The site on this bacterial DNA alkylation repair protein posed a mixed chemical problem. A binder had to meet a surface rich in arginine and lysine, yet interrupted by acidic groups and by nonpolar side chains, including a methionine and a tryptophan.

Target sequence: MNNIFEFIDNKVEFLNENNPIGAHIKTGDIRKLSGKVFRMLPDQKIEHIIPLCERLLEERRWEKGVIAFDWANRVHKQYTKNTYSVFYLWLKKYVRGWGDCDDFCTHAFGNLLLQYKELFTNVLEWTEDEDFWVRRASAVILIPSIMRNDFKRLKPFYIADRLMNDKHELVLKGYGWMLKSFSQVNKEEVIDYLINNHKNMPRVSFRYAIEKMDKESRSFLMSL

Starting minibinder, 63 residues: MKASREEMADLLQMAYDDVVMEDDPRLLRRLYREYAGGSIDAFRRLFKEYLGINADALMKELR

Backbone model:
């Protein structure tokens, strides 16, 4: 245990030193390291993993955040409803950028919601948060459930309605991305939603939502 | 010799993430060619076997 953080530090430093000047470590390389180290841990119970993740997150370094969120995700079979209070605190305390928000919400936190759909009530409240990262998270967290076609009880359009004219561009892009994902499993319902809302919906959200649709659908929707 | 079960799961997860987060199907298409032999059914079974997930939405990227 005491050497695991030093081991990670050495491996991260090695990855940084072996990159060309001007390049940075790819998230995929960090996740490969993360997986290897996780499999070496003698105890993978969630009550032991969570404190390790929090120690990594307290370092406030991008690479350590990727590892922490990855380990938290790997123990998803051990989640309970009470895991929500841990992950909500992490969202409020440690998420400060695109990568952090999207990584956490599309993996660990999104998997928690996938398993405990009743937490959608809490996610709805995020749409009113002062922190735009939390408001963006309210949309992005739905994506894993949507893409797995397992979103019963989740109401993606309720989230889009609440965020429709958010002041922050990253929130607008966030629910646009969520609608893009939703269109891949529920295309006709998303088309109907866009028809009904095109006059009020910010253009950036609308353009995101149609990005993966077929050419005919995109041409029609863009003509509105 | 080949990727362990856990390494295969990691590769499939990376391919899934590339599509969902980056709109980048290149790894997904490579894994499809290398491990599914052009069979969409075989590829869906890989995601179910290794990740326990329904990957139907991703299969549209192979068309």
């Amino acid at each position: 245990m005491n050497n695991i953080f030093e081991f990670i530090d050495n491996k991260v430093e090695f990855l940084n030193e072996n990159n060309p000047i001007g390049a940075h470590i790819k998230t995929g390389d960090i996740r490969k390291l993360s997986g290897k180290v996780f499999r070496m841990l003698p105890d993978q119970k969630i009550e032991h993993i969570i404190p390790l993740c929090e120690r990594l997150l307290e370092e406030r370094r991008w690479e350590k955040g990727v590892i922490a969120f990855d380990w938290a995700n790997r123990v998803h079979k051990q989640y309970t409803k009470n895991t929500y209070s841990v992950f909500y605190l992490w969202l409020k305390k440690y998420v400060r950028g695109w990568g952090d928000c999207d990584d956490f919400c599309t993996h660990a936190f999104g998997n928690l919601l996938l398993q405990y759909k009743e937490l959608f009530t809490n996610v709805l409240e995020w749409t009113e948060d002062e922190d735009f990262w939390v408001r963006r998270a309210s949309a992005v967290i739905l994506i894993p459930s949507i893409m797995r076609n397992d979103f019963k009880r989740l109401k993606p359009f309720y989230i889009a309605d609440r965020l429709m004219n958010d002041k922050h561009e990253l929130v607008l892009k966030g629910y646009g991305w969520m609608l893009k994902s939703f269109s891949q499993v529920n295309k006709e319902e998303v088309i109907d939603y866009l028809i009904n809302n095109h006059k009020n919906m910010p253009r950036v959200s609308f353009r995101y939502a149609i990005e993966k649709m077929d050419k005919e659908s995109r041409s029609f929707l863009m003509s509105l | 010799m080949k990727a362990s079960r856990e390494e295969m799961a990691d590769l499939l997860q990376m391919a899934y993430d590339d599509v969902v987060m980056e709109d980048d199907p290149r790894l997904l298409r490579r894994l499809y060619r290398e491990y599914a032999g052009g069979s969409i059914d075989a590829f869906r079974r890989l995601f179910k076997e290794y990740l326990g997930i329904n990957a139907d939405a991703l299969m549209k990227e192979l068309r």

All structures and binding outcomes here were computed, and none was measured in an assay. Each variant was made from the best design so far, called the baseline, and compared with it.

## Variant 1: position 21

Asparagine in place of Met21 gave a binder predicted to bind more strongly than the starting design. In the binder's first helix, methionine had rested against the target's Asp102 and Trp177. Asparagine kept the Trp177 contact and exchanged the other for a hydrogen bond to the target's Thr106, suggesting that a small amide suited this partly polar spot. This variant became the baseline.

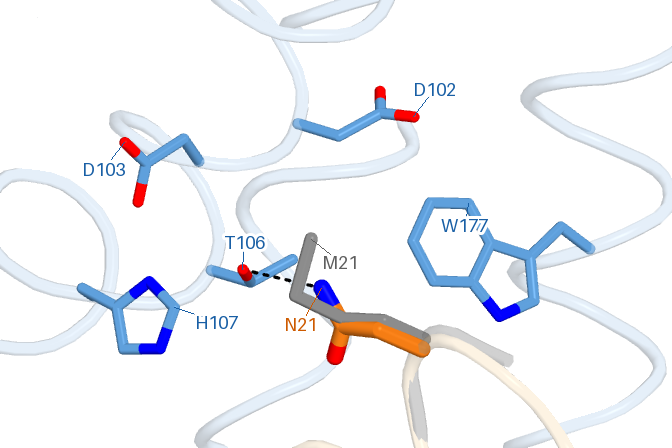
Asparagine (new, orange) in place of Met21 (old, gray), with target residues Asp102, Thr106, His107 and Trp177 in blue. Each close-up shows one of several predicted models, with close polar atoms joined by dashes; the text follows the consensus of the predictions, so the two can differ.

## Variant 2: positions 54, 57 and 60

With threonine in place of Asn54, valine in place of Ala57 and arginine in place of Lys60, modelled binding moved sharply downward. Thr54, in a loop, grazed only the target's Arg148, where asparagine had also brushed Met147 and Asn149. In the fourth helix, Val57 settled against Met147, and Arg60 preserved lysine's hydrogen bond to the backbone of the target's Gln184. Elsewhere, binder Val20 lost its backbone hydrogen bond to Trp177. No single edit could be blamed, and the set was dropped.

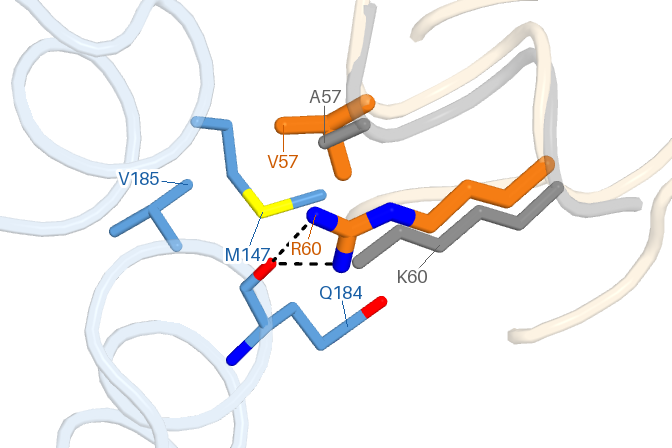
Valine in place of Ala57 and arginine in place of Lys60, near target Met147, Gln184 and Val185.

## Variant 3: position 20

The predicted effect of glycine in place of Val20 was to weaken binding greatly. This first-helix valine had lain against the target's Met147 while its backbone hydrogen-bonded to Trp177. With glycine, the binder could not be placed reliably. Lost nonpolar contact and a floppier helix were both plausible causes, and valine stayed.

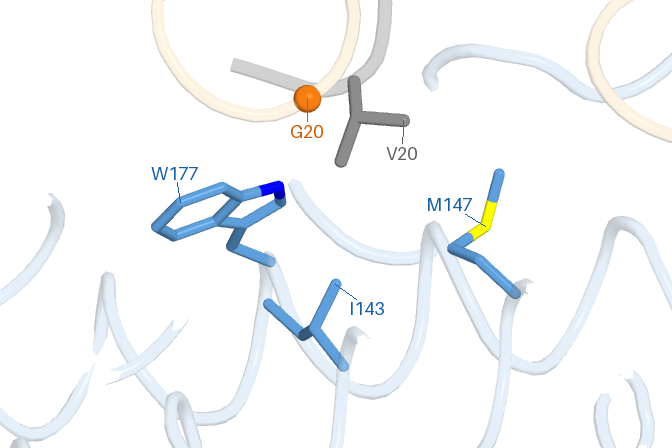
Glycine in place of Val20, near target Ile143, Met147 and Trp177.

## Variant 4: position 48

On this prediction, arginine in place of Lys48 would leave binding about the same. Neither basic side chain reached the target consistently from the third helix, and the edit was not kept.

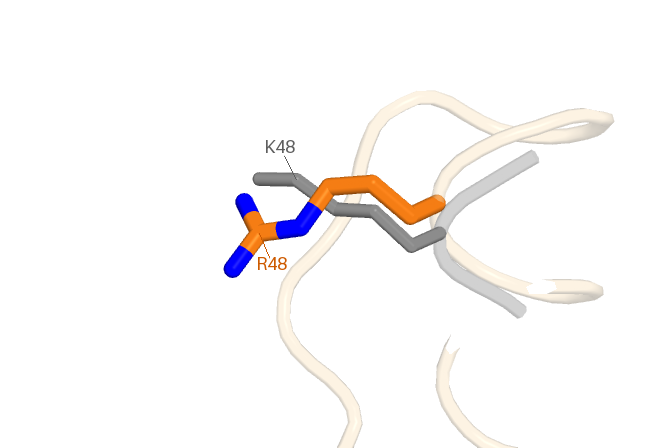
Arginine in place of Lys48, with no target residue near enough to draw.

## Variant 5: positions 10, 20 and 54

The variant with glutamate in place of Asp10, asparagine in place of Val20 and tyrosine in place of Asn54 was computed to be a far worse binder. Asp10 had formed salt bridges from the first helix to the target's Arg39 and Arg74, Val20 had covered Met147, and Asn54 had made only glancing contact. No dependable complex emerged to distinguish the effects of a longer acid, a polar group beside methionine and a bulkier loop. The baseline stood.

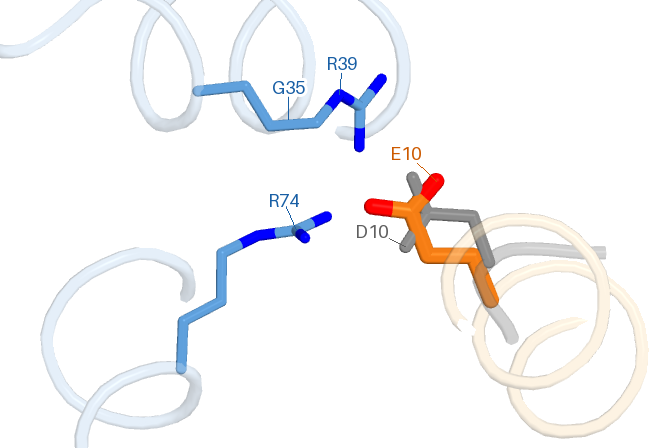
Glutamate in place of Asp10, overlaid on the baseline pose near target Gly35, Arg39 and Arg74.

## Variant 6: position 17

The mutant with asparagine in place of Asp17 was expected to bind far less avidly. In the baseline, this first-helix aspartate leaned on the target's His107 and hydrogen-bonded to it; the mutant had no trustworthy placement. Because asparagine is nearly the same size, the negative charge probably mattered, especially near the target's Arg31, a salt-bridge partner in the starting design. Aspartate was retained.

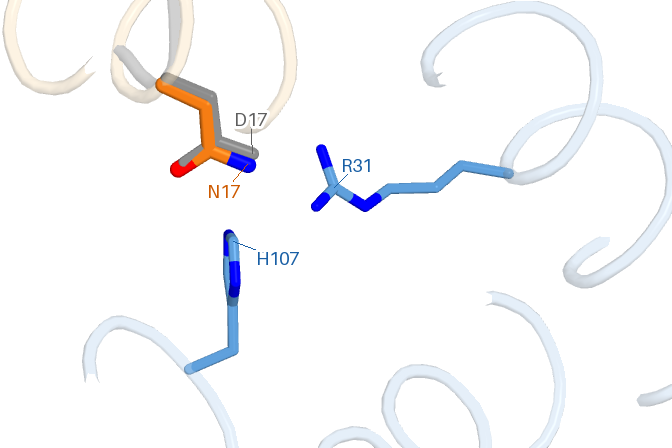
Asparagine in place of Asp17, overlaid on the baseline pose near target Arg31 and His107.

## Variant 7: position 21

Tyrosine in place of Asn21 gave a binder predicted to bind more weakly than the baseline. The ring lay against the target's Thr106, Ile143 and Trp177, and the hydrogen bond now went to the Thr106 backbone. However, binder Val20 lost its hydrogen bond to Trp177, and binder Glu61 its salt bridge to the target's Lys212. Fitting the larger ring may have shifted the binder. The edit was discarded.

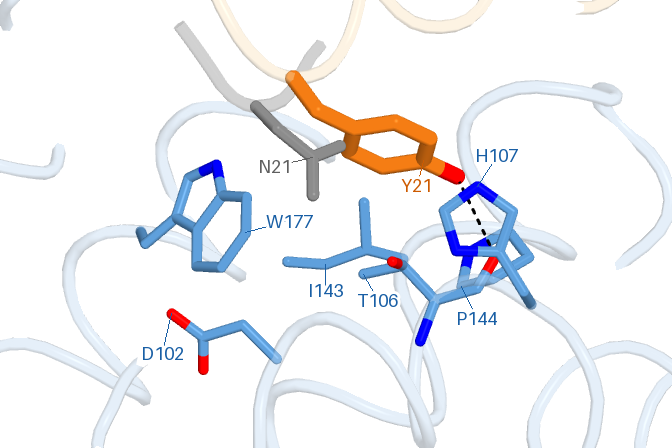
Tyrosine in place of Asn21, near target Asp102, Thr106, Ile143 and Trp177.

## Variant 8: position 23

With tryptophan in place of Asp23, modelled binding fell steeply. This loop aspartate had paired with the target's Lys180 and Lys212, despite the like charge of nearby Glu211. A bulky neutral ring cannot form such salt bridges, which may explain why no convincing bound arrangement appeared. Asp23 stayed.

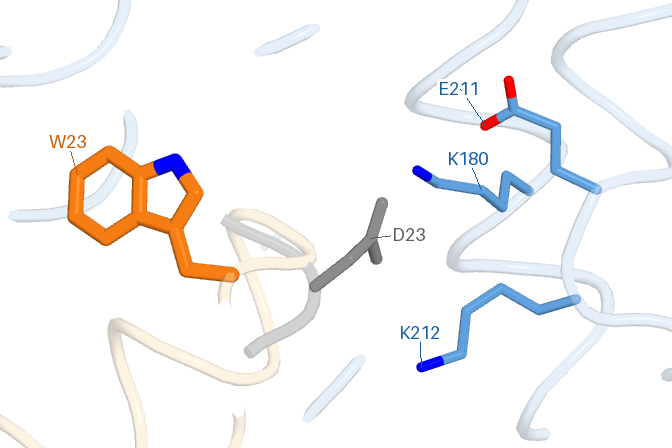
Tryptophan in place of Asp23, overlaid on the baseline pose near target Lys180, Glu211 and Lys212.

## Variant 9: position 6

The computed effect of aspartate in place of Glu6 was to leave binding roughly as it was. Both acids rested against the target's Arg39 from early in the first helix, so length seemed to matter little. The baseline kept glutamate.

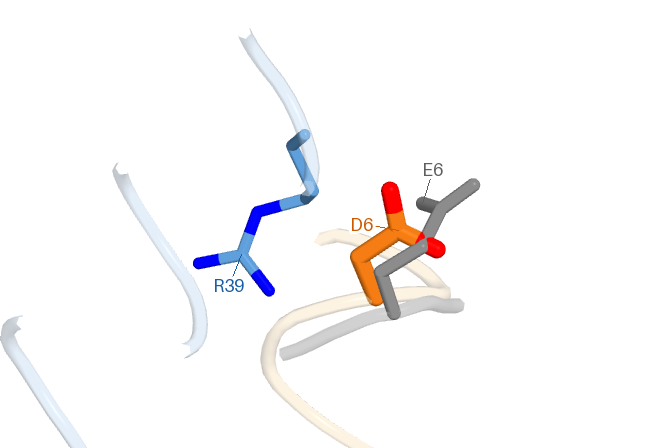
Aspartate in place of Glu6, beside target Arg39.

## Variant 10: positions 21, 53 and 57

On this prediction, methionine in place of Asn21, tyrosine in place of Ile53 and valine in place of Ala57 would together make binding stronger. Met21 gave up the hydrogen bond to the target's Thr106 and again lay against Asp102 and Trp177. In the loop, Tyr53 kept isoleucine's contact with the target's Arg148 and added a hydrogen bond to it. Val57 pressed against the target's Met147 and Gln184, where alanine had only skimmed Met147 and Val185. Binder Glu6 also gained a salt bridge to Arg39.

Fuller contact at positions 53 and 57 was a plausible source of the gain, since methionine had earlier fared worse than asparagine, but no edit was isolated. All three entered the baseline.

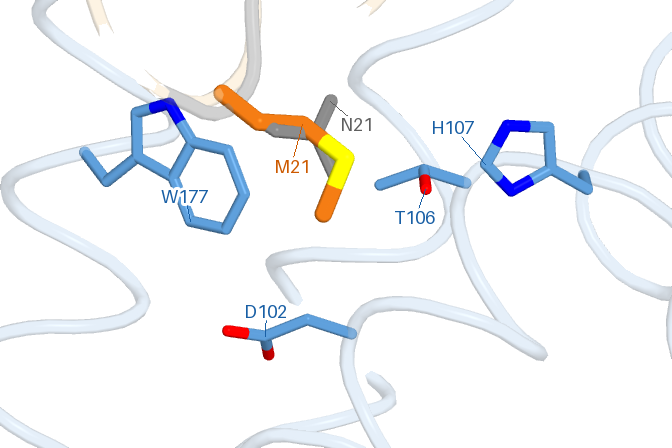
Methionine in place of Asn21, near target Asp102, Thr106, His107 and Trp177.

## Variant 11: position 45

The variant with glutamate in place of Arg45 was predicted to be about as good a binder as the new baseline. Neither residue engaged the target steadily from the third helix, which probably explained the tolerance for reversed charge. The edit was not carried forward.

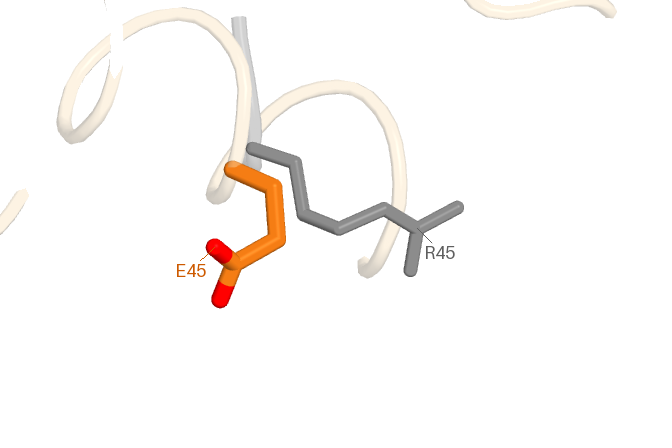
Glutamate in place of Arg45, with no target residue near enough to draw.

## Variant 12: positions 7, 53 and 61

The mutant with threonine in place of Glu7, methionine in place of Tyr53 and aspartate in place of Glu61 was expected to bind much less avidly. Glu7 had no lasting target partner, whereas Tyr53 had held the target's Arg148 and Glu61 had reached Lys212 from the fourth helix. Methionine lacks tyrosine's hydroxyl and aspartate has less reach than glutamate, but without a reliable complex these remained possible explanations. None of the edits was kept.

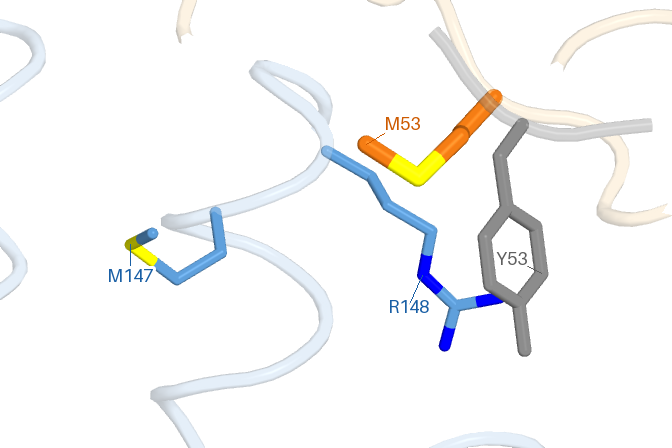
Methionine in place of Tyr53, overlaid on the baseline pose near target Met147 and Arg148.

## Variant 13: positions 14, 51 and 57

Aspartate in place of Met14, alanine in place of Leu51 and alanine in place of Val57 gave a binder predicted to bind far more weakly. Asp14 gained a salt bridge to the target's Arg31, while Ala57 kept contact with Met147 but lost Gln184. The contacts alone hardly explained so large a fall. Met14 and Leu51, in the first and third helices, had no steady target partners and may have supported the binder's own fold. The baseline was unchanged.

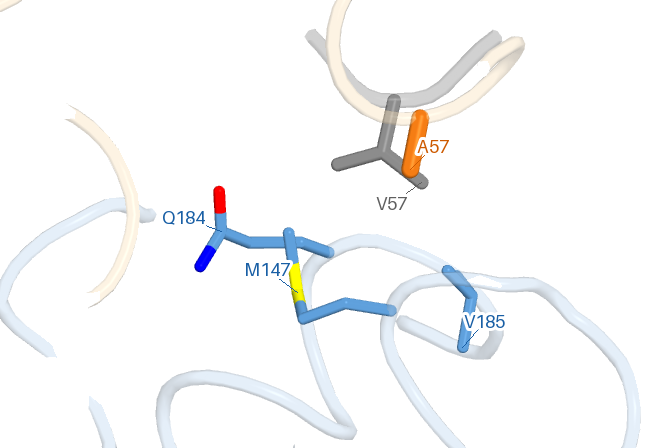
Alanine in place of Val57, near target Met147, Gln184 and Val185.

## Variant 14: positions 14, 53 and 57

With glutamine in place of Met14, isoleucine in place of Tyr53 and alanine in place of Val57, modelled binding moved far downward. Gln14 merely brushed the target's Gly28. Ile53 touched Arg148 without a hydrogen bond, Ala57 scarcely reached Met147 and Val185, and binder Glu6 lost its salt bridge to Arg39. This fitted a contribution from Tyr53 and Val57, although the edit at position 14 clouded the comparison. The variant was set aside.

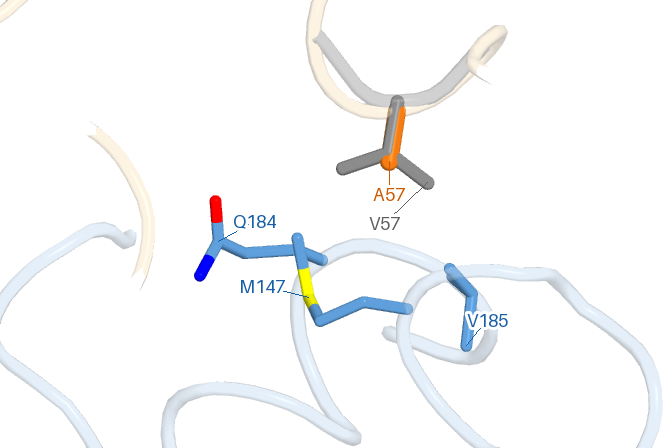
Alanine in place of Val57, shown with target Met147, Gln184 and Val185.

## Variant 15: position 18

The predicted effect of asparagine in place of Asp18 was to leave binding essentially unchanged. Unlike neighbouring Asp17, this first-helix position had no regular target contact with either side chain. Binder Glu6 lost its salt bridge to the target's Arg39 here too, suggesting that this bridge counted for little. Asp18 remained.

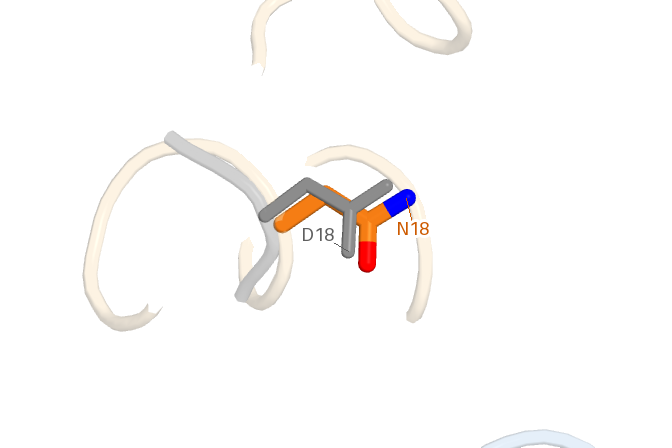
Asparagine in place of Asp18, with no target residue near enough to draw.

## Variant 16: position 53

On this prediction, glutamate in place of Tyr53 would make binding much weaker. Glutamate still lay against the target's Arg148 and replaced the hydrogen bond with a salt bridge. A broad ring may have suited the flat face of arginine better than a charged group that is costly to strip of water. Tyrosine stayed.

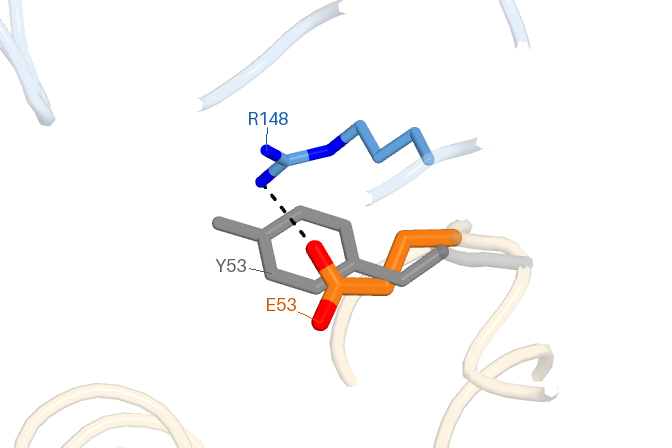
Glutamate in place of Tyr53, beside target Arg148.

## The resulting design

The best design overall was variant 10: MKASREEMADLLQMAYDDVVMEDDPRLLRRLYREYAGGSIDAFRRLFKEYLGYNADVLMKELR

It differed from the start only by tyrosine in place of Ile53 and valine in place of Ala57. Together, those edits gave far better predicted binding than the starting design, with a confidently modelled interface.

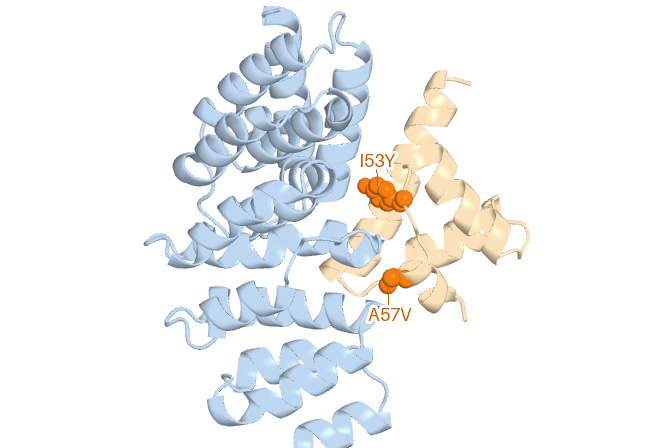
The final complex, with the target pale blue, the binder pale orange and side chains that differ from the start as orange spheres.

The predictions favored acids positioned against the target's basic groups: binder Asp10 at Arg39 and Arg74, Asp17 at Arg31 and His107, Asp23 at Lys180, and Glu61 at Lys212. Single edits supported Asp17 and Asp23, while Asp10 and Glu61 were changed only in combinations. They also favored nonpolar Val20 against the target's Met147, and an aromatic, hydrogen-bonding Tyr53 at Arg148 together with Val57 at Met147 and Gln184. Binder position 21 accepted methionine, although asparagine did better in the direct comparison and was never tried alongside Tyr53.

The edits tried at binder positions 6, 18, 45 and 48 made little difference. The predictions argued against glycine at 20, a neutral amide at 17 and large rings at 21 or 23, and against trading the tyrosine at 53 for an acid, even one that formed a salt bridge.